Side-chain swaps in an antibody Fv against a plasmid stabilization protein

The binder covered a largely helical surface of a plasmid stabilization protein from Verrucomicrobiota, where aromatic and aliphatic side chains lay among charged ones. All structures and effects on binding described here were computed, not measured.

Target sequence: MKPYVFHREADEEFLEALRYYARISPELGGRFYDEMEKLLGDVRKAPLRYRVIRQPVRRHLSEIFPYALFYVDRPEDVWVLAVAHFRRKPLYWTHRLG

Starting Fv: VH: QVQLVQSGAEVKKPGSSVKVSCKASGYLERYSILHWVRQAPGQGLEWMGWIFFADGETQYNEKFKGRVTITADKSTSTAYMELSSLRSEDTAVYYCARLSYYNRYWGQGTTVTVSS VL: DIQMTQSPSSLSASVGDRVTITCKASQNINNVLAWYQQKPGKAPKSLISSASYLQSGVPSRFSGSGSGTDFTLTISSLQPEDFATYFCQQYGSNPLTFGQGTKVEIK

A model of the two together, with the target as the first chain:
Amino acid sequence: MKPYVFHREADEEFLEALRYYARISPELGGRFYDEMEKLLGDVRKAPLRYRVIRQPVRRHLSEIFPYALFYVDRPEDVWVLAVAHFRRKPLYWTHRLG
Amino acid sequence: QVQLVQSGAEVKKPGSSVKVSCKASGYLERYSILHWVRQAPGQGLEWMGWIFFADGETQYNEKFKGRVTITADKSTSTAYMELSSLRSEDTAVYYCARLSYYNRYWGQGTTVTVSS
Amino acid sequence: DIQMTQSPSSLSASVGDRVTITCKASQNINNVLAWYQQKPGKAPKSLISSASYLQSGVPSRFSGSGSGTDFTLTISSLQPEDFATYFCQQYGSNPLTFGQGTKVEIK
């Protein structure tokens, strides 16, 4: 599978979300982890499958949690820009592109 | 695919400490919650605690609080469980486990024998 | 803490038999229950989560049912490789707790 790299702020978003659900219950923490693992796996297997929302950034939505992965398919890796709750403002992550 | 590889068997004297390692592989392992569970000979399974790799946050079973320390080195994807003030009843196989909702993975186990 | 009580503690059965193991939780755990198989000298192997969700690679002869406090693991046609000890486990609240196990012996 294609390698991946998390932007520092995406890393922080994933940890915060995972911690939030795990503190509610071991069951929810586990479900959220499995879902995020699935989403990242989907993107790594087929980086070009998911909708471009703003070139070059693509979005892959969870169907069971209110979260999406925002990522860029780079030659060497999948660059995860955001692990975003649906209530975040659209395009809040654009500064992460540089 | 997740693999959990634990350190080798240990023989310890009462009153000493043991530190067992568990190296996790697979994507997102840095963000995983890793559990420690032990099984004394002929006995059932007993949960000791868990750790987030990313920030080292832990929760412990009250039975072991004060004697168990769970830590992680996220750069090597390795968690550690240290049990202090060992007694003969701490003789057990110690497992690390990823107990996510749909997928549950166990390390191969580390036998710790406490004898005088 | 939520206590998990299994019945029976052991049983003997022949190849081809239908085997049923029960697990009772001391309080409502909805469906947040897992079943494990453990052979001597080996780590536990996950069979079922969410009371009835069969784990990948687990033969279809294994099934789970129940909700609330009463749960059942069923092996529809026992095979020689099913000789093992079986544990239930709740994972709805800390501390995570396990049943004491049911040893299945093949005649």
């Amino acid at each position: 599978m294609k390698p991946y790299v998390f932007h520092r702020e995406a890393d922080e978003e994933f940890l915060e979300a995972l911690r939030y659900y795990a503190r509610i219950s071991p069951e929810l923490g586990g479900r959220f982890y499995d879902e995020m693992e699935k989403l990242l796996g989907d993107v790594r297997k087929a980086p070009l499958r998911y909708r471009v929302i703003r070139q070059p950034v693509r979005r892959h939505l969870s169907e069971i949690f209110p979260y999406a992965l925002f990522y860029v398919d780079r030659p060497e890796d999948v660059w995860v820009l955001a692990v975003a709750h649906f209530r975040r403002k659209p395009l809040y992550w654009t500064h992460r592109l540089g | 695919q997740v693999q959990l590889v634990q350190s080798g068997a240990e023989v310890k004297k009462p009153g000493s400490s043991v530190k067992v390692s568990c190296k996790a592989s697979g994507y997102l392992e840095r963000y995983s919650i890793l559990h420690w569970v032990r099984q004394a000979p002929g006995q059932g399974l007993e949960w000791m605690g868990w750790i987030f790799f990313a920030d080292g946050e832990t929760q412990y079973n009250e039975k072991f609080k004060g004697r168990v320390t769970i830590t992680a080195d996220k750069s090597t994807s390795t968690a550690y469980m240290e049990l202090s003030s060992l007694r003969s009843e701490d003789t057990a196989v110690y497992y690390c486990a990823r107990l996510s909702y749909y997928n549950r993975y166990w390390g191969q186990g580390t036998t710790v024998t406490v004898s005088s | 803490d939520i206590q998990m009580t299994q019945s029976p503690s052991s049983l003997s059965a022949s190849v081809g038999d239908r085997v049923t193991i029960t697990c009772k939780a001391s309080q409502n755990i909805n469906n947040v229950l897992a079943w494990y198989q453990q052979k001597p000298g080996k780590a536990p192997k996950s069979l079922i989560s969410s009371a009835s969700y069969l784990q990948s690679g687990v033969p279809s002869r294994f099934s789970g049912s129940g909700s609330g406090t009463d749960f059942t693991l069923t092996i529809s046609s026992l095979q020689p490789e099913d000789f093992a000890t079986y544990f239930c486990q709740q994972y709805g609240s800390n501390p995570l707790t396990f049943g004491q196990g049911t040893k299945v012996e093949i005649k």

Numbering is sequential along each chain. Binder residues carry the prefix VH or VL, and unprefixed residues belong to the target. Each mutant was made from, and compared with, the best design so far, called the working design.

Against the starting design, VH Y102F was predicted to give a much poorer binder. In CDR-H3, VH Tyr102 had rested against Asp34 and hydrogen-bonded to it through the backbone. Phenylalanine lacks only the hydroxyl, yet the mutant could not be placed reliably on the target, a result those contacts did not explain.

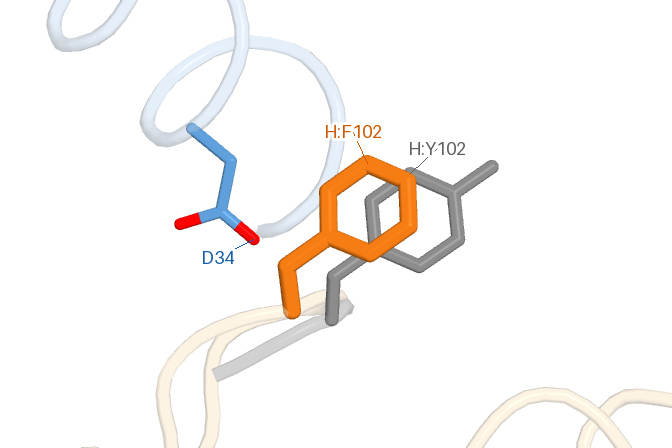
VH Y102F beside Asp34, with the old side chain in gray, the new one in orange and the target in blue. Here and below, any dashes link polar atoms that lie close in one sampled model; only those that persist from model to model count as bonds in the text.

With VH Y101H applied, predicted binding fell sharply. VH Tyr101, also in CDR-H3, had lain against Glu27 and Arg31 while its backbone bonded to Asp34. The smaller, more polar histidine may have covered those long side chains less well, although its placement was too uncertain to tell.

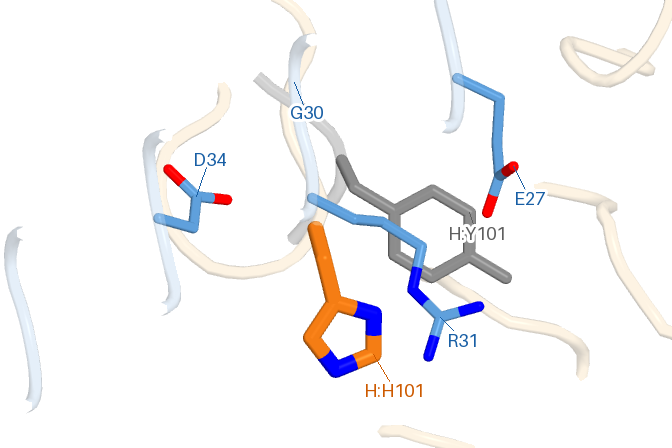
VH Y101H with Glu27, Gly30, Arg31 and Asp34.

Weaker binding was computed for VH Y102N. No dependable complex emerged to show what became of the Asp34 contacts. Since neither a bare ring nor a small amide replaced tyrosine, this position may need both bulk and a polar tip.

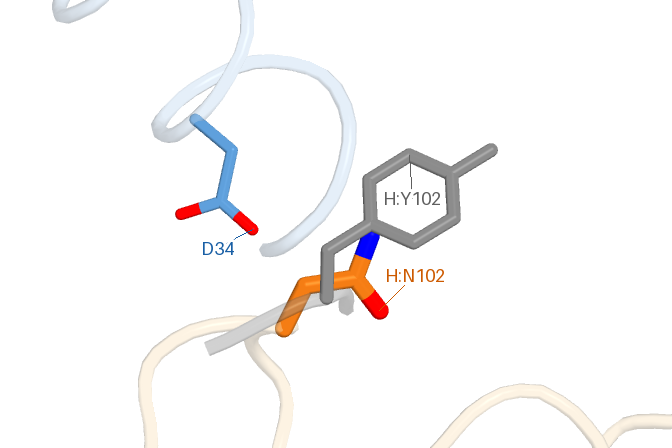
VH Y102N beside Asp34.

Modelled binding under VL N94D was severely impaired. VL Asn94, in CDR-L3, had only grazed Pro26, and the mutant had no trustworthy docked arrangement. A negative charge may be unwelcome beside the nonpolar proline, but so slight a contact offered little explanation.

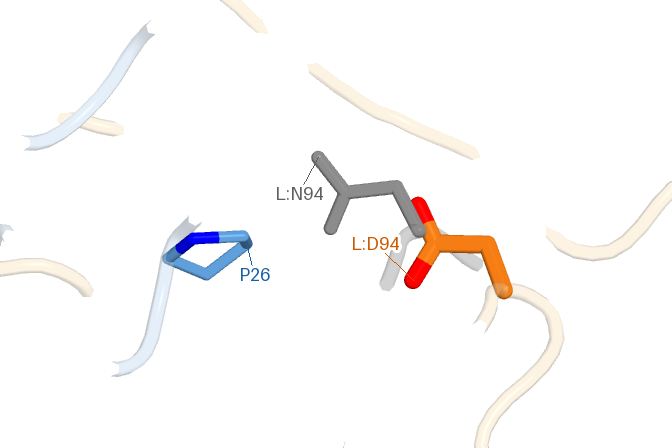
VL N94D beside Pro26.

VL N94Y was evaluated, and the prediction was strongly favorable. Where asparagine had hardly reached the target, tyrosine lay against Ser25 and Pro26 and hydrogen-bonded to the backbone of Ala22. Its long ring probably bridged a gap while delivering a hydroxyl to the main chain. Elsewhere, VH Tyr27 gained hydrogen bonds to Tyr33 and Arg44, while VH Arg98 lost its packing with Tyr33 and VH Ser100 with Gly30. This mutant became the working design.

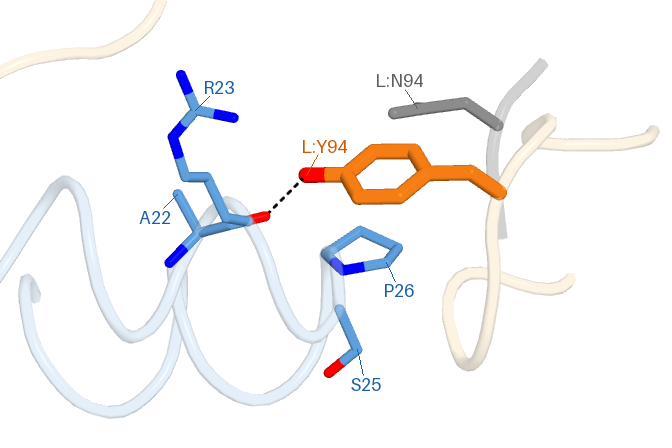
VL N94Y with Ala22, Arg23, Ser25 and Pro26.

VL Y94G was predicted to be strongly affinity-reducing. Without a side chain, the position lost the Ala22 bond and the Ser25 contact and merely brushed Pro26. Contacts also shifted in VH, where a new salt bridge from VH Arg98 to Glu37 apparently did not compensate.

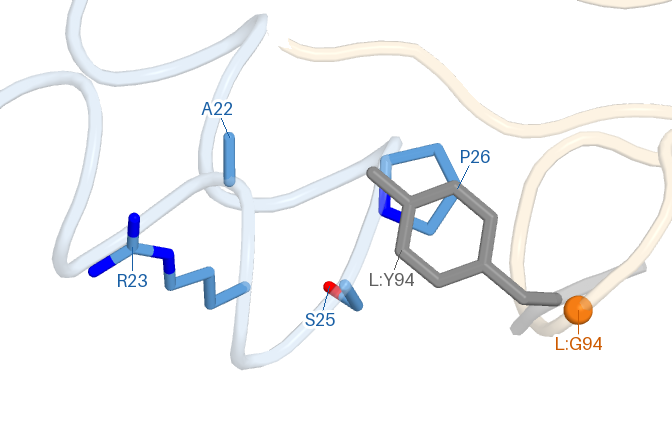
VL Y94G with Ala22, Arg23, Ser25 and Pro26.

Against the working design, VH I33W was predicted to leave binding about the same, and it was not kept. This CDR-H1 isoleucine had scarcely met Ala22, whereas tryptophan pressed against Leu18, Ala22 and Gly29. However, the hydrogen bonds from VL Tyr94 to Ala22 and VH Leu28 to Tyr33 disappeared, as did the contact of VH Phe52 with Arg19. The bulky indole may have cost its neighbors as much as it gained.

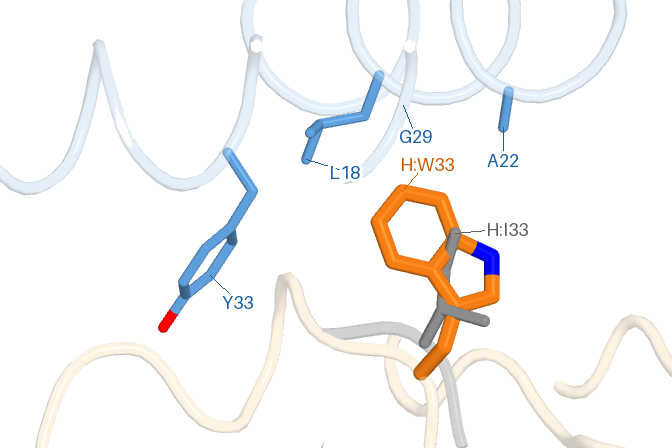
VH I33W with target residues Leu18, Ala22, Gly29 and Tyr33.

When VH D55R was applied, computed binding stayed roughly flat. The CDR-H2 aspartate had formed a salt bridge with Arg19; arginine instead paired with Glu12 and Glu16 and leaned on Leu15. With both charges available nearby, one ionic pairing seemed to substitute for the other. Aspartate was retained.

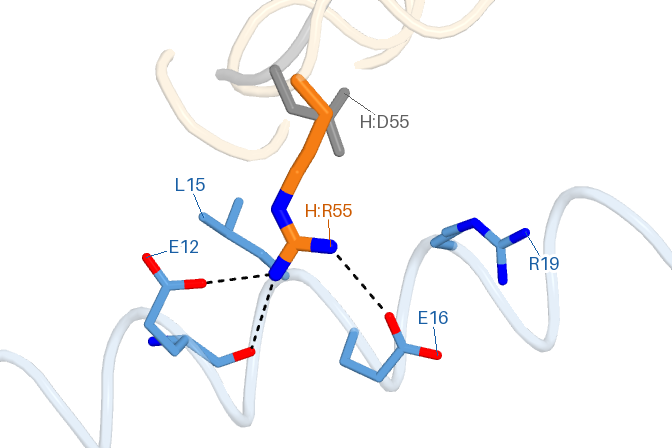
VH D55R with Glu12, Leu15, Glu16 and Arg19.

Much weaker binding was computed for VL Y94S. Serine offered a hydroxyl but lost the Ala22 bond and the Ser25 contact, and only skimmed Pro26. This suggested that a hydroxyl was of little use here without the reach and surface of the ring.

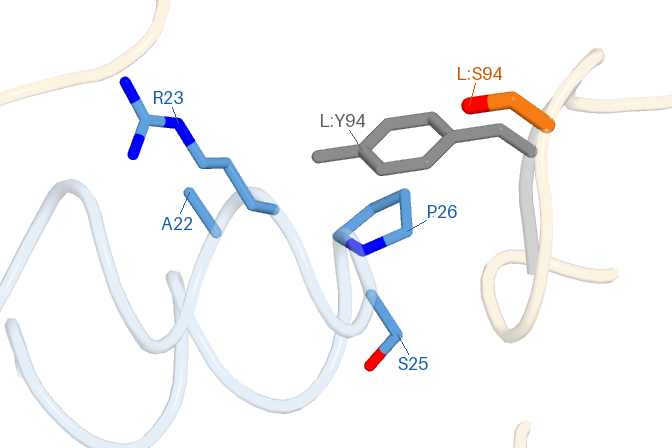
VL Y94S with Ala22, Arg23, Ser25 and Pro26.

Predicted binding under VH I33F was improved. Phenylalanine turned a marginal contact with Ala22 into packing against both Leu18 and Ala22. The backbone bond from VH Leu28 to Tyr33 was lost, as with tryptophan, but VL Tyr94 kept its bond to Ala22. The smaller ring plausibly filled this hydrophobic space without crowding, and the swap joined VL N94Y in the working design.

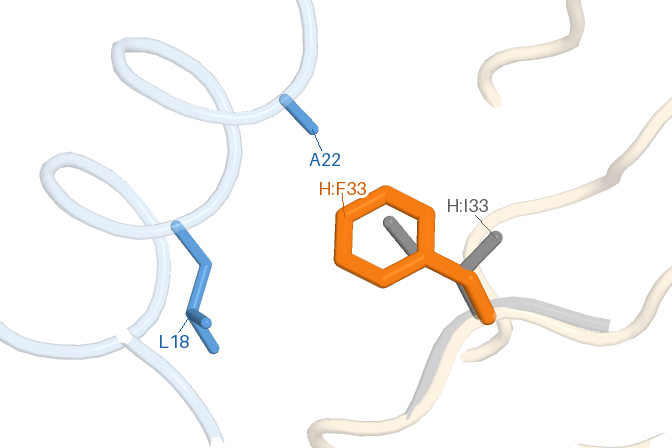
VH I33F with Leu18 and Ala22.

On evaluation of VH R30Y, the prediction was neutral. The CDR-H1 arginine gave up its salt bridge with Asp11, and tyrosine settled against Leu15. Among other shifts, VH Leu28 regained its bond to Tyr33, while VH Glu57 lost a salt bridge with Arg19. Gains and losses appeared to cancel, and arginine stayed.

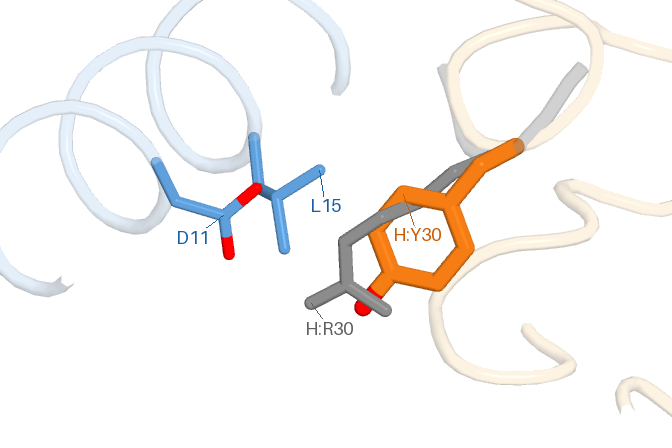
VH R30Y with Asp11 and Leu15.

VL G92Y was modelled as affinity-neutral and was not carried forward. Glycine and tyrosine alike made only glancing contact with Ser25, Pro26 and Glu27, so a ring at this CDR-L3 position apparently found no further surface to cover.

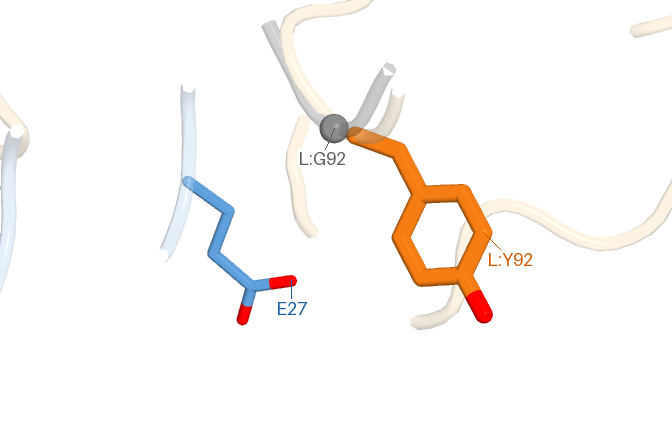
VL G92Y beside Glu27.

Relative to the working design, VL Y94L was predicted to give a poorer binder. Leucine still lay against Pro26 but lost the packing with Ala22 and Ser25 and could not supply the hydrogen bond. VH Phe33 also parted from Leu18, and VH Glu57 from Arg19. Hydrophobic contact with the proline thus seemed to be only part of what tyrosine provided.

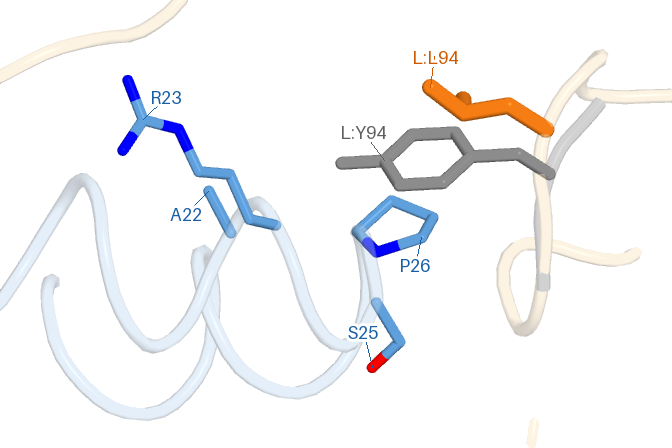
VL Y94L with Ala22, Arg23, Ser25 and Pro26.

With VL S93R applied, expected binding stayed about level. Like serine, arginine at this CDR-L3 position hardly engaged Pro26, and it found no acidic partner on the target. VH Glu57 lost its contacts with Arg19 at no evident cost. Serine was kept.

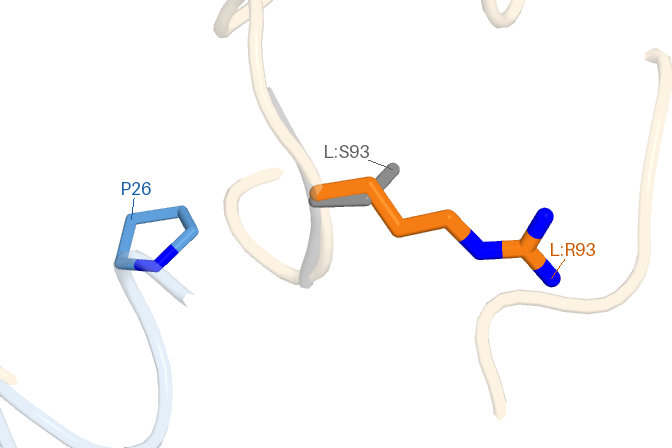
VL S93R beside Pro26.

Tighter binding was computed for VH F52L. The CDR-H2 phenylalanine had contacted Leu15, Leu18 and Arg19, whereas leucine touched only the two leucines. VH Glu57 lost its salt bridge with Arg19, but new packing joined VH Phe33 to Gly29, VH Leu28 to Leu40 and VH Ser100 to Tyr33. The smaller side chain may have let VH settle more closely against the helices. The swap entered the working design.

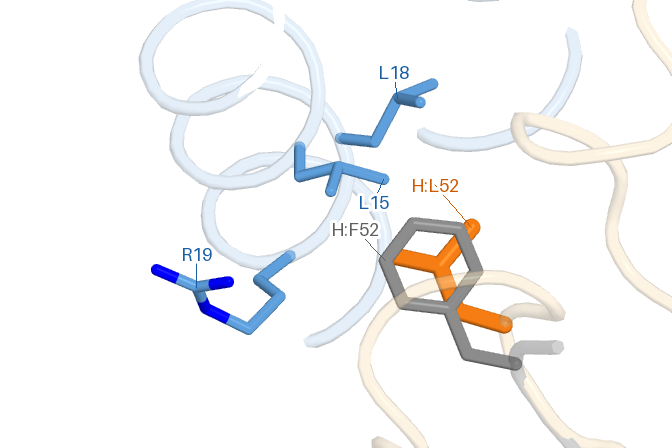
VH F52L with Leu15, Leu18 and Arg19.

Predicted binding under VL Y91F was essentially preserved. Both residues made the same backbone-to-backbone hydrogen bond from CDR-L3 to Glu27, which does not involve the hydroxyl. The working design was left unchanged.

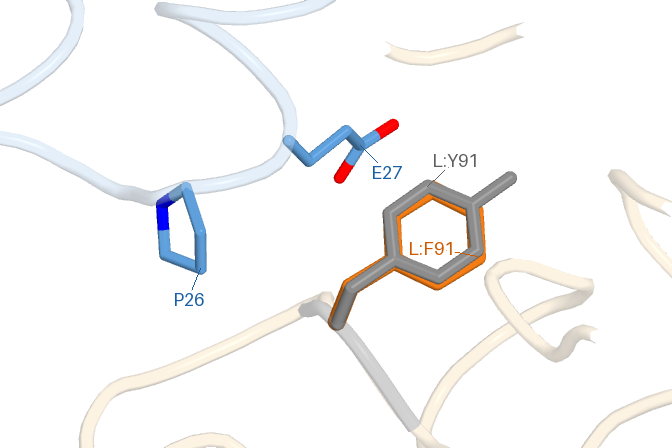
VL Y91F with Pro26 and Glu27.

The best design overall carried VL N94Y, VH I33F and VH F52L. Its interface was modelled with confidence, and it was predicted to bind far better than the starting Fv.

Final Fv: VH: QVQLVQSGAEVKKPGSSVKVSCKASGYLERYSFLHWVRQAPGQGLEWMGWILFADGETQYNEKFKGRVTITADKSTSTAYMELSSLRSEDTAVYYCARLSYYNRYWGQGTTVTVSS VL: DIQMTQSPSSLSASVGDRVTITCKASQNINNVLAWYQQKPGKAPKSLISSASYLQSGVPSRFSGSGSGTDFTLTISSLQPEDFATYFCQQYGSYPLTFGQGTKVEIK

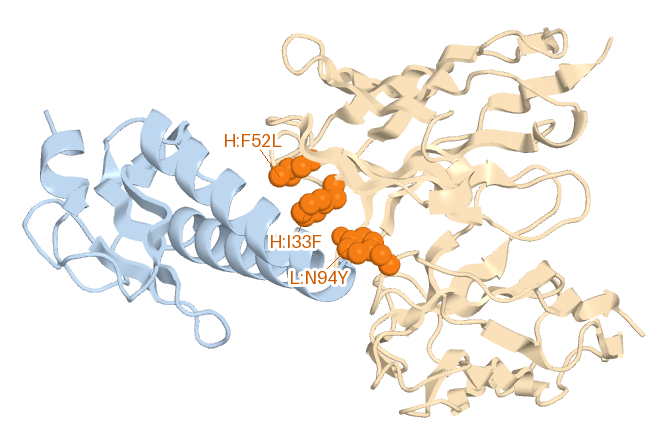
The final complex, with the target in pale blue, the binder in pale orange and the side chains that differ from the start as orange spheres.

Taken together, the predictions favored well-fitted side chains along the target surface from Leu15 to Gly29: tyrosine at VL 94 to cover Ser25 and Pro26 and bond to Ala22, phenylalanine at VH 33 against Leu18 and Ala22, and leucine at VH 52 against Leu15 and Leu18. They also favored keeping VH Tyr101 and VH Tyr102 beside Asp34. VH Tyr27, VH Leu28 and VH Tyr31 covered much of the remaining site, though none was varied. The charged positions VH 30 and VH 55, along with VL 91 to 93, tolerated the swaps tried without benefiting. The predictions disfavored small, acidic or aliphatic residues at VL 94 and the tested replacements of either CDR-H3 tyrosine, and they gave no reward for the extra bulk of tryptophan at VH 33.